The binder covers a largely helical surface of a phage tail assembly chaperone from Ligilactobacillus acidipiscis, where methionines and other nonpolar side chains lie among polar groups and acidic loops. The binder is a 124-residue nanobody that makes contact through its three CDR loops and part of its framework. All structures and binding outcomes here are computational predictions, with no experimental measurements behind them.

Target sequence: MKIKVEQFKKTPFEVKASNKNVTAAYELQLNFAKVSQKMEQEDIDPMDIMQLNLDTTNHVIQFVCDILKLNDKQKDILEDMETQETTELATRISMRLMGMSEAEIASANEDKNGEEESPKK

Starting binder: QVKLEESGGGSVQTGGSLRLTCAASGRTISGFTMGWFRQAPGKEREFVSGINRKGSTTGYADSVKGRFTISRDNAKNTVDLQMNSLKPEDTAIYYCAAVGVEKRGGLPEYLNYWGQGTQVTVSS

Backbone model:
Amino acid sequence: MKIKVEQFKKTPFEVKASNKNVTAAYELQLNFAKVSQKMEQEDIDPMDIMQLNLDTTNHVIQFVCDILKLNDKQKDILEDMETQETTELATRISMRLMGMSEAEIASANEDKNGEEESPKK
Amino acid sequence: QVKLEESGGGSVQTGGSLRLTCAASGRTISGFTMGWFRQAPGKEREFVSGINRKGSTTGYADSVKGRFTISRDNAKNTVDLQMNSLKPEDTAIYYCAAVGVEKRGGLPEYLNYWGQGTQVTVSS
Repeated sequence: MKIKVEQFKKTPFEVKASNKNVTAAYELQLNFAKVSQKMEQEDIDPMDIMQLNLDTTNHVIQFVCDILKLNDKQKDILEDMETQETTELATRISMRLMGMSEAEIASANEDKNGEEESPKK
Repeated sequence: QVKLEESGGGSVQTGGSLRLTCAASGRTISGFTMGWFRQAPGKEREFVSGINRKGSTTGYADSVKGRFTISRDNAKNTVDLQMNSLKPEDTAIYYCAAVGVEKRGGLPEYLNYWGQGTQVTVSS
């Protein structure tokens, strides 16, 4: 599949939906779900959530590097990106590997931003 | 999108106090677990303190227990770190962090925000 990431280059990345890459995508999404589940526990120590967040930040960076096979220059660009920007990129890549189209991902993003969805006038 | 901005850093003598504030904009932080991290030169970023979404449970690194107090005000969209009995070892850049999860297209979306940091310097 082709995945465009203009922060790294103008041409799309060629990404195989291999068993390895698809498994990595599901593992990333499982990690996100585990953090969500732990956050629902009122008695959980927030230290545990914050440690998971630090680990997840590193996991996200490694996932993007591995899936896109970034060179050293592109890794430097990734490390200079804002953390949420990197997390959004990893999320998009994982959704693509799990079978969603760019159109489906864009549609899901619009639903999330729907608080200003309609013109007030 | 959440933007986190830390303030309240500066220089203080050993034994002094500072109060850090993390102000959030773009959306309410009421759904987020909030925390403070710090990073000294040549060291890895380390956990300092955290607070759950309601503010009912707090956590602290052993090195700051009894000296630092985390609090949140969801109405003001802020998280504070009161730092008392400061030591030279507390010298670092302090970062605010927010962790949340939302559903996007039926899948969880991980929300992970970090502030730019504020310098705290504790002199002997």

Residues are numbered sequentially along each chain, without an antibody numbering scheme. Substitutions are always in the binder, and each trial is compared with the parent sequence, the best design up to that point.

## Trial 1

Q: What would you expect from Arg53Ile in CDR2 with Glu109Asp and Leu111Ser in CDR3?

A: Expect weaker binding. Binder Arg53 forms a salt bridge with target Glu40 and a hydrogen bond to the backbone of target Met39; isoleucine can make neither. The shorter Asp109 loses a salt bridge to target Lys112, while position 111 only grazes target Gln84 either way. The lost polar contacts may explain the result, but their effects cannot be separated. The parent sequence stays.

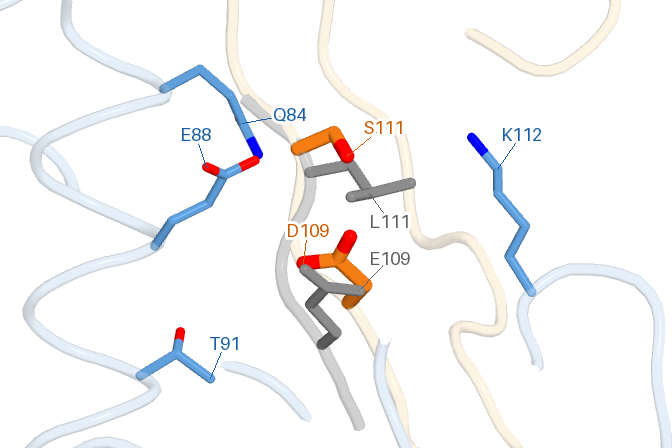
Glu109Asp and Leu111Ser near target Gln84, Glu88 and Lys112, with old side chains gray, new ones orange and target residues blue. In every panel, a dashed line is a polar contact in that particular model; the description keeps to bonds found in a majority of the models.

## Trial 2

Q: Does Pro108Leu in CDR3 cost anything in binding?

A: No, the predicted gain is large. Proline rests against target Ala33. Leucine keeps that contact, reaches target Phe32 and makes a backbone hydrogen bond to target Gln29. It probably covers this nonpolar patch better, and it also supplies the backbone NH that proline lacks. This design becomes the parent sequence.

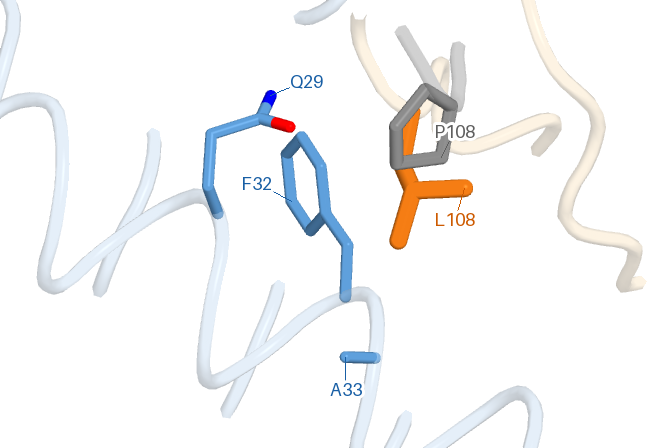
Pro108Leu beside target Gln29, Phe32 and Ala33.

## Trial 3

Q: Evaluate Asn52Gly and Ser56Gly in CDR2 with Leu107Tyr in CDR3: better binder, worse or equivalent?

A: Equivalent, by prediction. The glycines give up hydrogen bonds to target Glu42. Tyr107 keeps leucine's contact with target Met95, shifts toward target Thr91, Met100 and Ala108, and hydrogen bonds to target Asn109 in place of binder Arg104. Gains and losses may cancel. Nothing is carried forward.

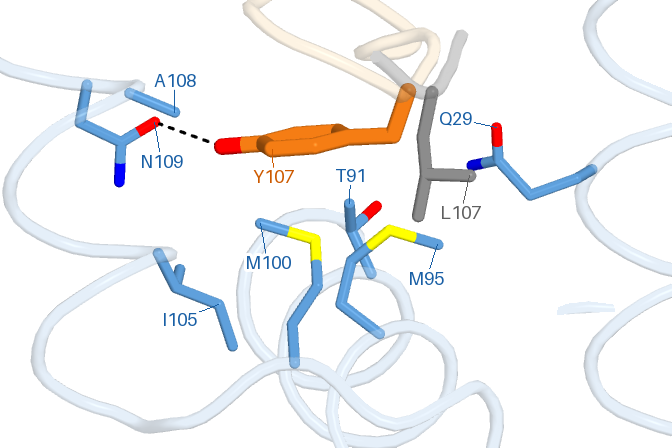
Leu107Tyr among target Thr91, Met95, Met100, Ala108 and Asn109.

## Trial 4

Q: Where does the combination of Thr33Ser, Gly50Val and Arg104Glu, one in each CDR, belong: stronger binder, weaker or no change?

A: A much weaker binder is predicted. Ser33 keeps threonine's contact with target Ile49 but loses target Pro46, which Val50 now presses against. Glu104 still meets target Met95 but loses arginine's hydrogen bond to target Asn109, and it brings negative charge near an acidic stretch. Any of these could contribute, and the parent sequence stands.

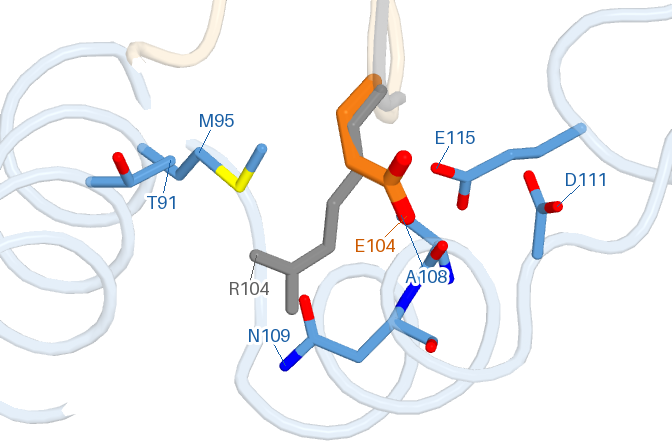
Arg104Glu near target Met95, Asn109, Asp111 and Glu115.

## Trial 5

Q: Does Thr57Glu in CDR2 weaken or strengthen binding?

A: Neither; predicted binding is steady. Threonine's hydrogen bond to the backbone of target Glu42 gives way to contact with target Asp43, and binder Ser56 also loses its bond to target Glu42. These bonds appear dispensable or compensated. The substitution is not kept.

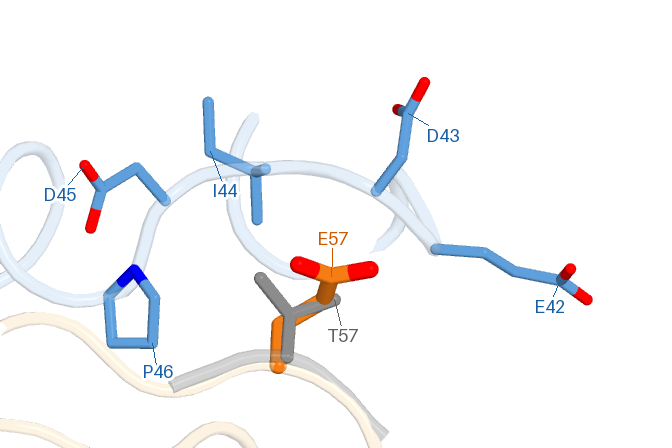
Thr57Glu beside the target loop from Glu42 to Asp45.

## Trial 6

Q: What's the verdict on Thr58His in CDR2 with Lys103Arg and Leu111Gln in CDR3?

A: Very unfavorable, with much weaker predicted binding. Before and after, position 58 just brushes target Pro46, position 111 brushes target Gln84, and position 103 has no lasting partner. These contacts do not explain the drop. Elsewhere, binder Arg53 loses its salt bridge and binder Thr33 leaves target Pro46, so the effect may be indirect. The parent sequence is retained.

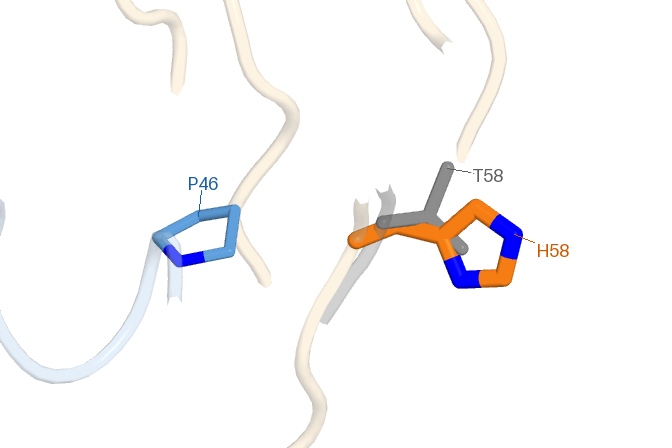
Thr58His next to target Pro46.

## Trial 7

Q: What would you expect from Tyr113Asp in CDR3?

A: Expect weaker binding. The tyrosine lies against target Gln84, whereas aspartate finds no stable contact. Binder Tyr110 also loses touch with target Val35. A small charged group seems a poor replacement for the broad ring, which remains in the parent sequence.

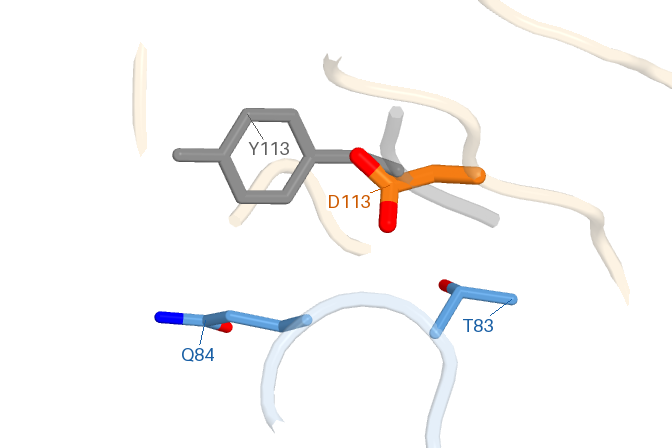
Tyr113Asp near target Thr83 and Gln84.

## Trial 8

Q: Does Gly50Leu in CDR2 cost anything in binding?

A: Yes, the predicted loss is large. Glycine sits at the edge of contact with target Pro46, and leucine meets both that residue and target Ile49. Meanwhile, binder Thr33 loses target Pro46, binder Phe47 loses target Met47, and binder Asn52 loses its hydrogen bond to target Glu42. The added bulk probably displaces the target from its neighboring contacts, as valine may have done in trial 4. Glycine stays.

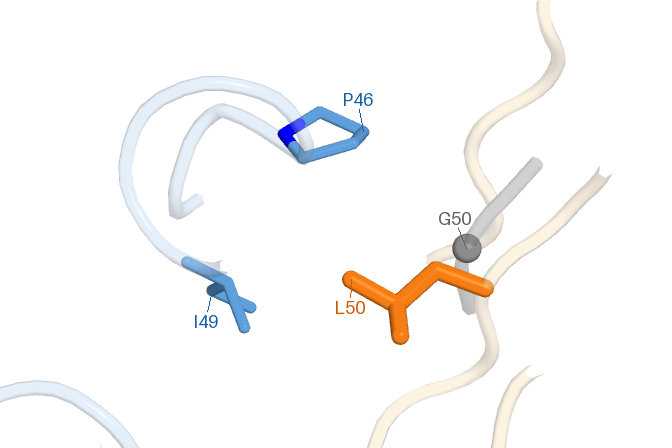
Gly50Leu against target Pro46 and Ile49.

## Trial 9

Q: Evaluate Ser56Ile in CDR2 with Leu107Phe and Tyr110Leu in CDR3: better, worse or equivalent?

A: A better binder is predicted. Ile56 gives up serine's hydrogen bond to target Glu42, which gains a salt bridge with binder Lys54. Phe107 retains target Met95 and Met98 and adds target Met100, and flexible methionines generally accommodate aromatic rings well. Leu110 keeps tyrosine's contacts with target Phe32, Val35 and Thr56, loses the hydrogen bond to target Asn53, and makes a backbone hydrogen bond to target Gln84. No single substitution can be credited, and all three enter the parent sequence.

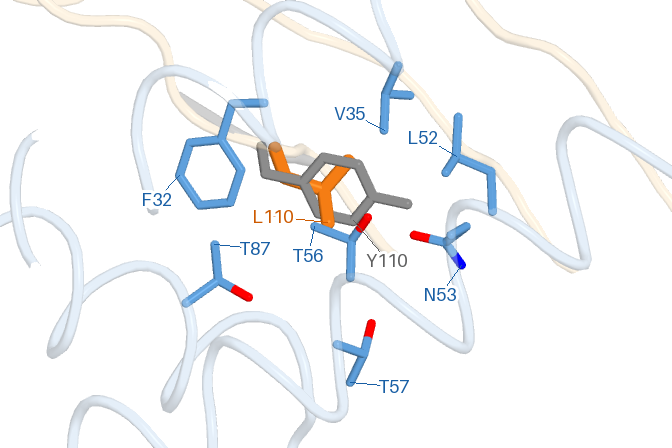
Tyr110Leu among target Phe32, Val35, Asn53 and Thr56.

## Trial 10

Q: Into which bin does Phe107Arg in CDR3 go: stronger, weaker or no change?

A: Weaker, according to the prediction. Arginine still reaches target Gln29 and Met95 but loses target Met98 and Met100. Its charged tip is probably ill suited to this methionine cluster. The parent sequence keeps phenylalanine.

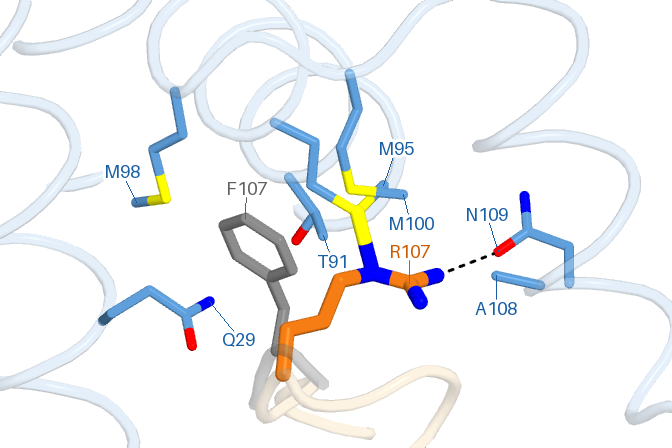
Phe107Arg near target Gln29, Met95, Met98 and Met100.

## Trial 11

Q: Do Arg27Thr and Met34Ile in CDR1, with Glu102Tyr in CDR3, weaken or strengthen binding?

A: They weaken it in the model. Thr27 loses arginine's faint contact with target Glu116 and Glu117, and position 34 stays marginal to target Met50. Tyr102, unlike glutamate, engages target Lys112 and Glu115, including a hydrogen bond to the lysine's backbone. Binder Glu109 loses a hydrogen bond to target Thr91. These changes identify no clear cause, and none of the substitutions is kept.

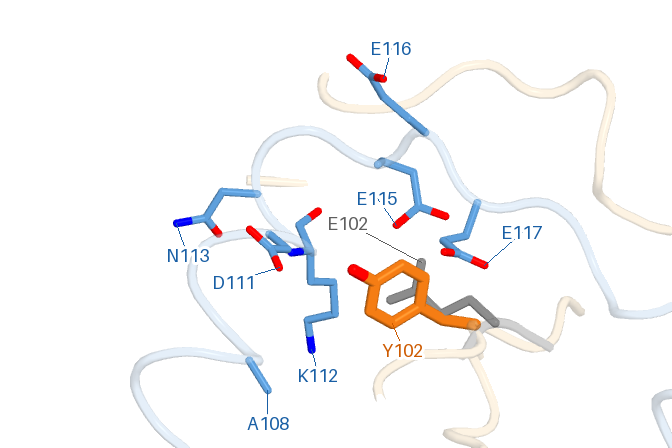
Glu102Tyr beside target Lys112 and Glu115.

## Trial 12

Q: What's the verdict on Glu109Ile in CDR3?

A: Favorable, with stronger predicted binding. Glutamate hydrogen bonds to target Thr91 but sits close to the like charge of target Glu88. Isoleucine touches both without carrying a charge, and binder Arg104 now forms a salt bridge with target Glu88. Relief of repulsion plausibly outweighs the lost hydrogen bond. Ile109 joins the parent sequence.

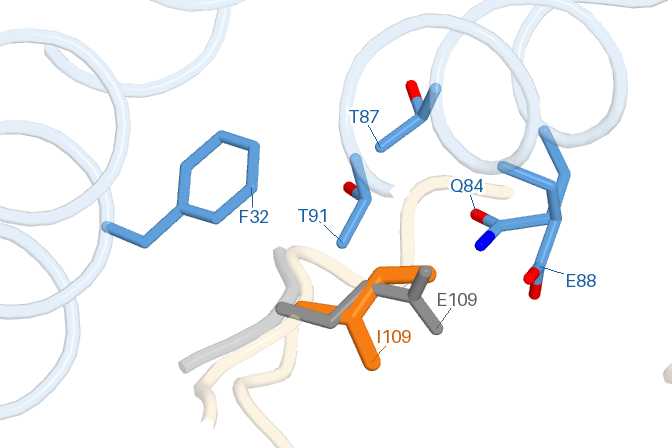
Glu109Ile against target Glu88 and Thr91.

## Trial 13

Q: What would you expect from Asn112His in CDR3?

A: Expect much weaker binding. Histidine preserves asparagine's hydrogen bonds to target Asn53 and Thr57, its backbone bond to target Gln84 and its contact with target Thr83, so the local contacts do not account for the loss. The larger ring may strain the loop, since binder Phe107 loses target Thr91 and Ala108. Asparagine stays.

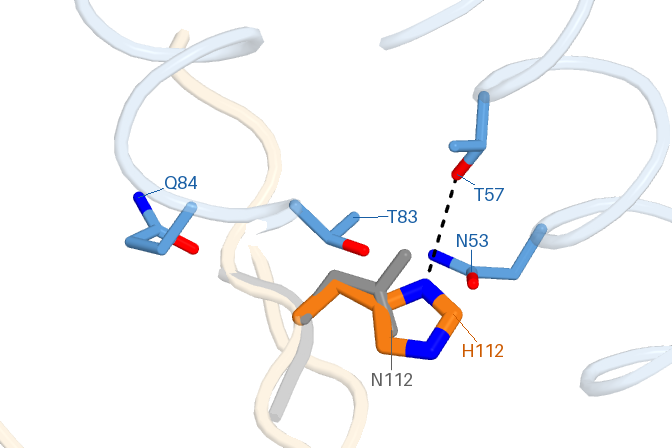
Asn112His among target Asn53, Thr57, Thr83 and Gln84.

## Trial 14

Q: Does Phe107Trp in CDR3 cost anything in binding?

A: No, predicted binding holds. Tryptophan keeps target Met95, Met100 and Ala108 while exchanging target Thr91 for Ile105. The site appears to accept a larger ring without rewarding it. The parent sequence is unchanged.

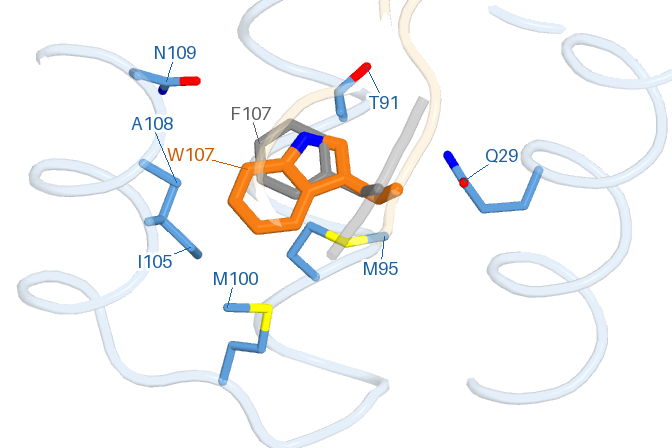
Phe107Trp among target Met95, Met100, Ile105 and Ala108.

## Trial 15

Q: Evaluate Arg53Lys in CDR2: better, worse or equivalent?

A: Equivalent in the model. Lysine preserves the salt bridge with target Glu40 but drops arginine's contacts with target Met39. Positive charge may therefore be the useful feature, consistent with trial 1, although isoleucine was not tested alone. Arginine remains.

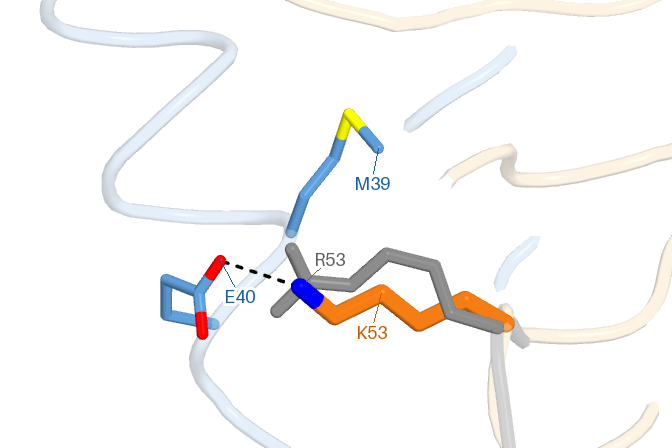
Arg53Lys beside target Met39 and Glu40.

## Trial 16

Q: How would you sort Thr28Ile, Gly50Pro and Phe107Tyr, one in each CDR: stronger, weaker or no change?

A: Much weaker, by prediction. Ile28 loses threonine's contact with target Glu117, while Tyr107 keeps phenylalanine's partners and adds a hydrogen bond to target Asn109. Pro50 presses into target Pro46, Met47 and Met50. As in trial 8, binder Thr33 loses target Pro46 and binder Asn52 loses its hydrogen bond. That makes position 50 the leading suspect, though this trial does not isolate it. The parent sequence stands.

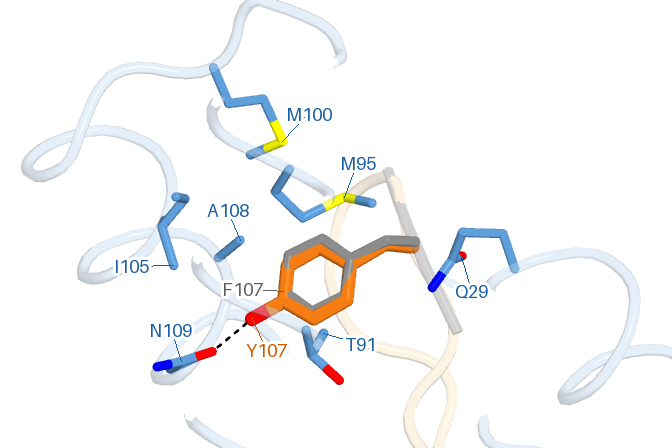
Phe107Tyr among target Thr91, Met95, Met100 and Asn109.

## Trial 17

Q: Does Val99Asp in CDR3 weaken or strengthen binding?

A: It is predicted to weaken it. Aspartate touches target Met50 and Asn53 as valine does, but binder Asn112 loses its hydrogen bonds to target Asn53 and Thr57. A charge beside the methionine is probably costly to bury and may disturb those bonds. Valine stays.

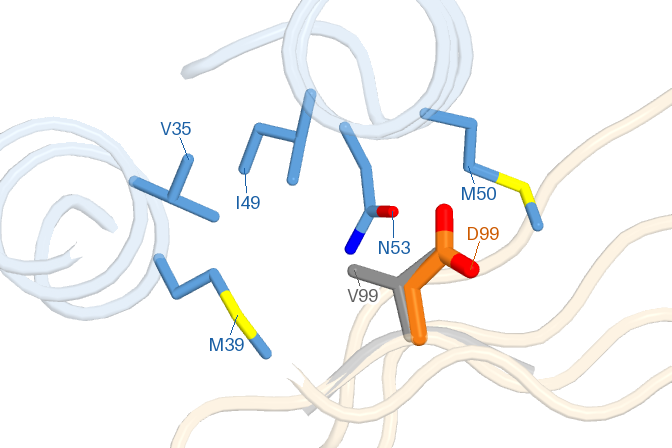
Val99Asp near target Met50 and Asn53.

## Trial 18

Q: What's the verdict on Gly59Ser in CDR2?

A: Indifferent, with no real change predicted. Glycine only skims target Asp45 and Pro46, whereas serine hydrogen bonds to target Asp45 and the backbone of target Met47. The new bonds may merely replace bonds to water. The substitution is not adopted.

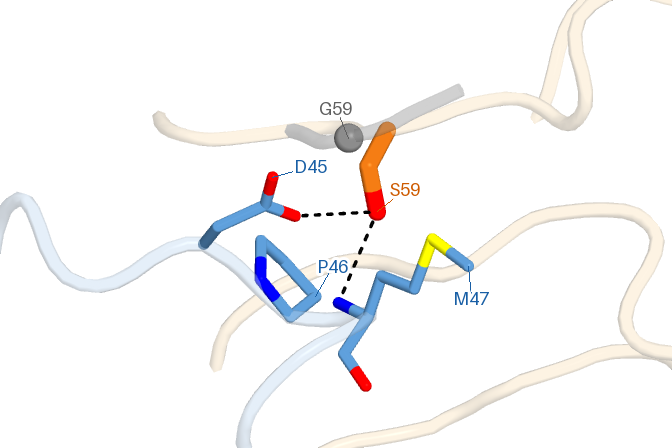
Gly59Ser beside target Asp45, Pro46 and Met47.

## The resulting design

The best design overall comes from trial 12 and carries Ser56Ile, Leu107Phe, Pro108Leu, Glu109Ile and Tyr110Leu. It is predicted to bind far better than the starting binder, and its interface is modelled with confidence.

Final binder: QVKLEESGGGSVQTGGSLRLTCAASGRTISGFTMGWFRQAPGKEREFVSGINRKGITTGYADSVKGRFTISRDNAKNTVDLQMNSLKPEDTAIYYCAAVGVEKRGGFLILLNYWGQGTQVTVSS

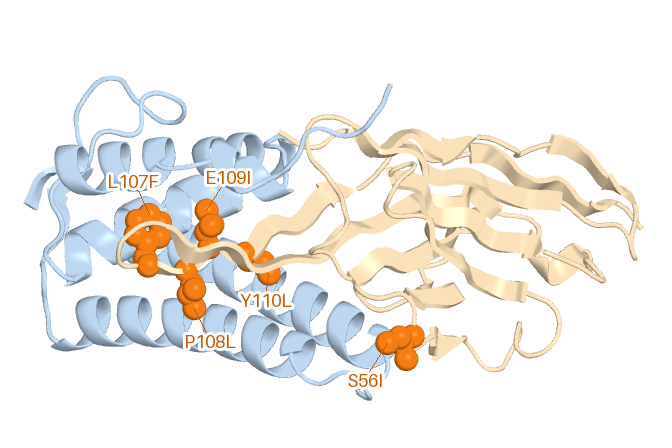
The whole final complex, with the target pale blue, the binder pale orange and side chains that differ from the start as orange spheres.

## What this target wants

The predictions favor a nonpolar run in CDR3. Binder position 107 suits phenylalanine or tryptophan against target Met95 and Met100, leucine at 108 covers target Phe32 and Ala33, and isoleucine at 109 lies beside target Glu88. Leucine at 110 fits against target Phe32 and Val35, though it was tested only in combination.

Nearby, the predictions favor keeping binder Val99 against target Met50, the compact Asn112 bonded to target Asn53 and Thr57, and Tyr113 against target Gln84. In CDR2, they favor glycine at 50, leaving room for target Pro46, and arginine or lysine at 53, facing target Glu40. Binder Phe37, Phe47 and Trp114 provide framework contacts across target Met47, Met50 and Leu54, but were never varied.

The changes to avoid, on these predictions, are added bulk at binder position 50, histidine at 112, aspartate at 99 or 113, arginine at 107 and an acidic side chain at 109. Extra contacts alone are a poor guide: a new side chain should suit the local chemistry and leave its neighbors' contacts intact.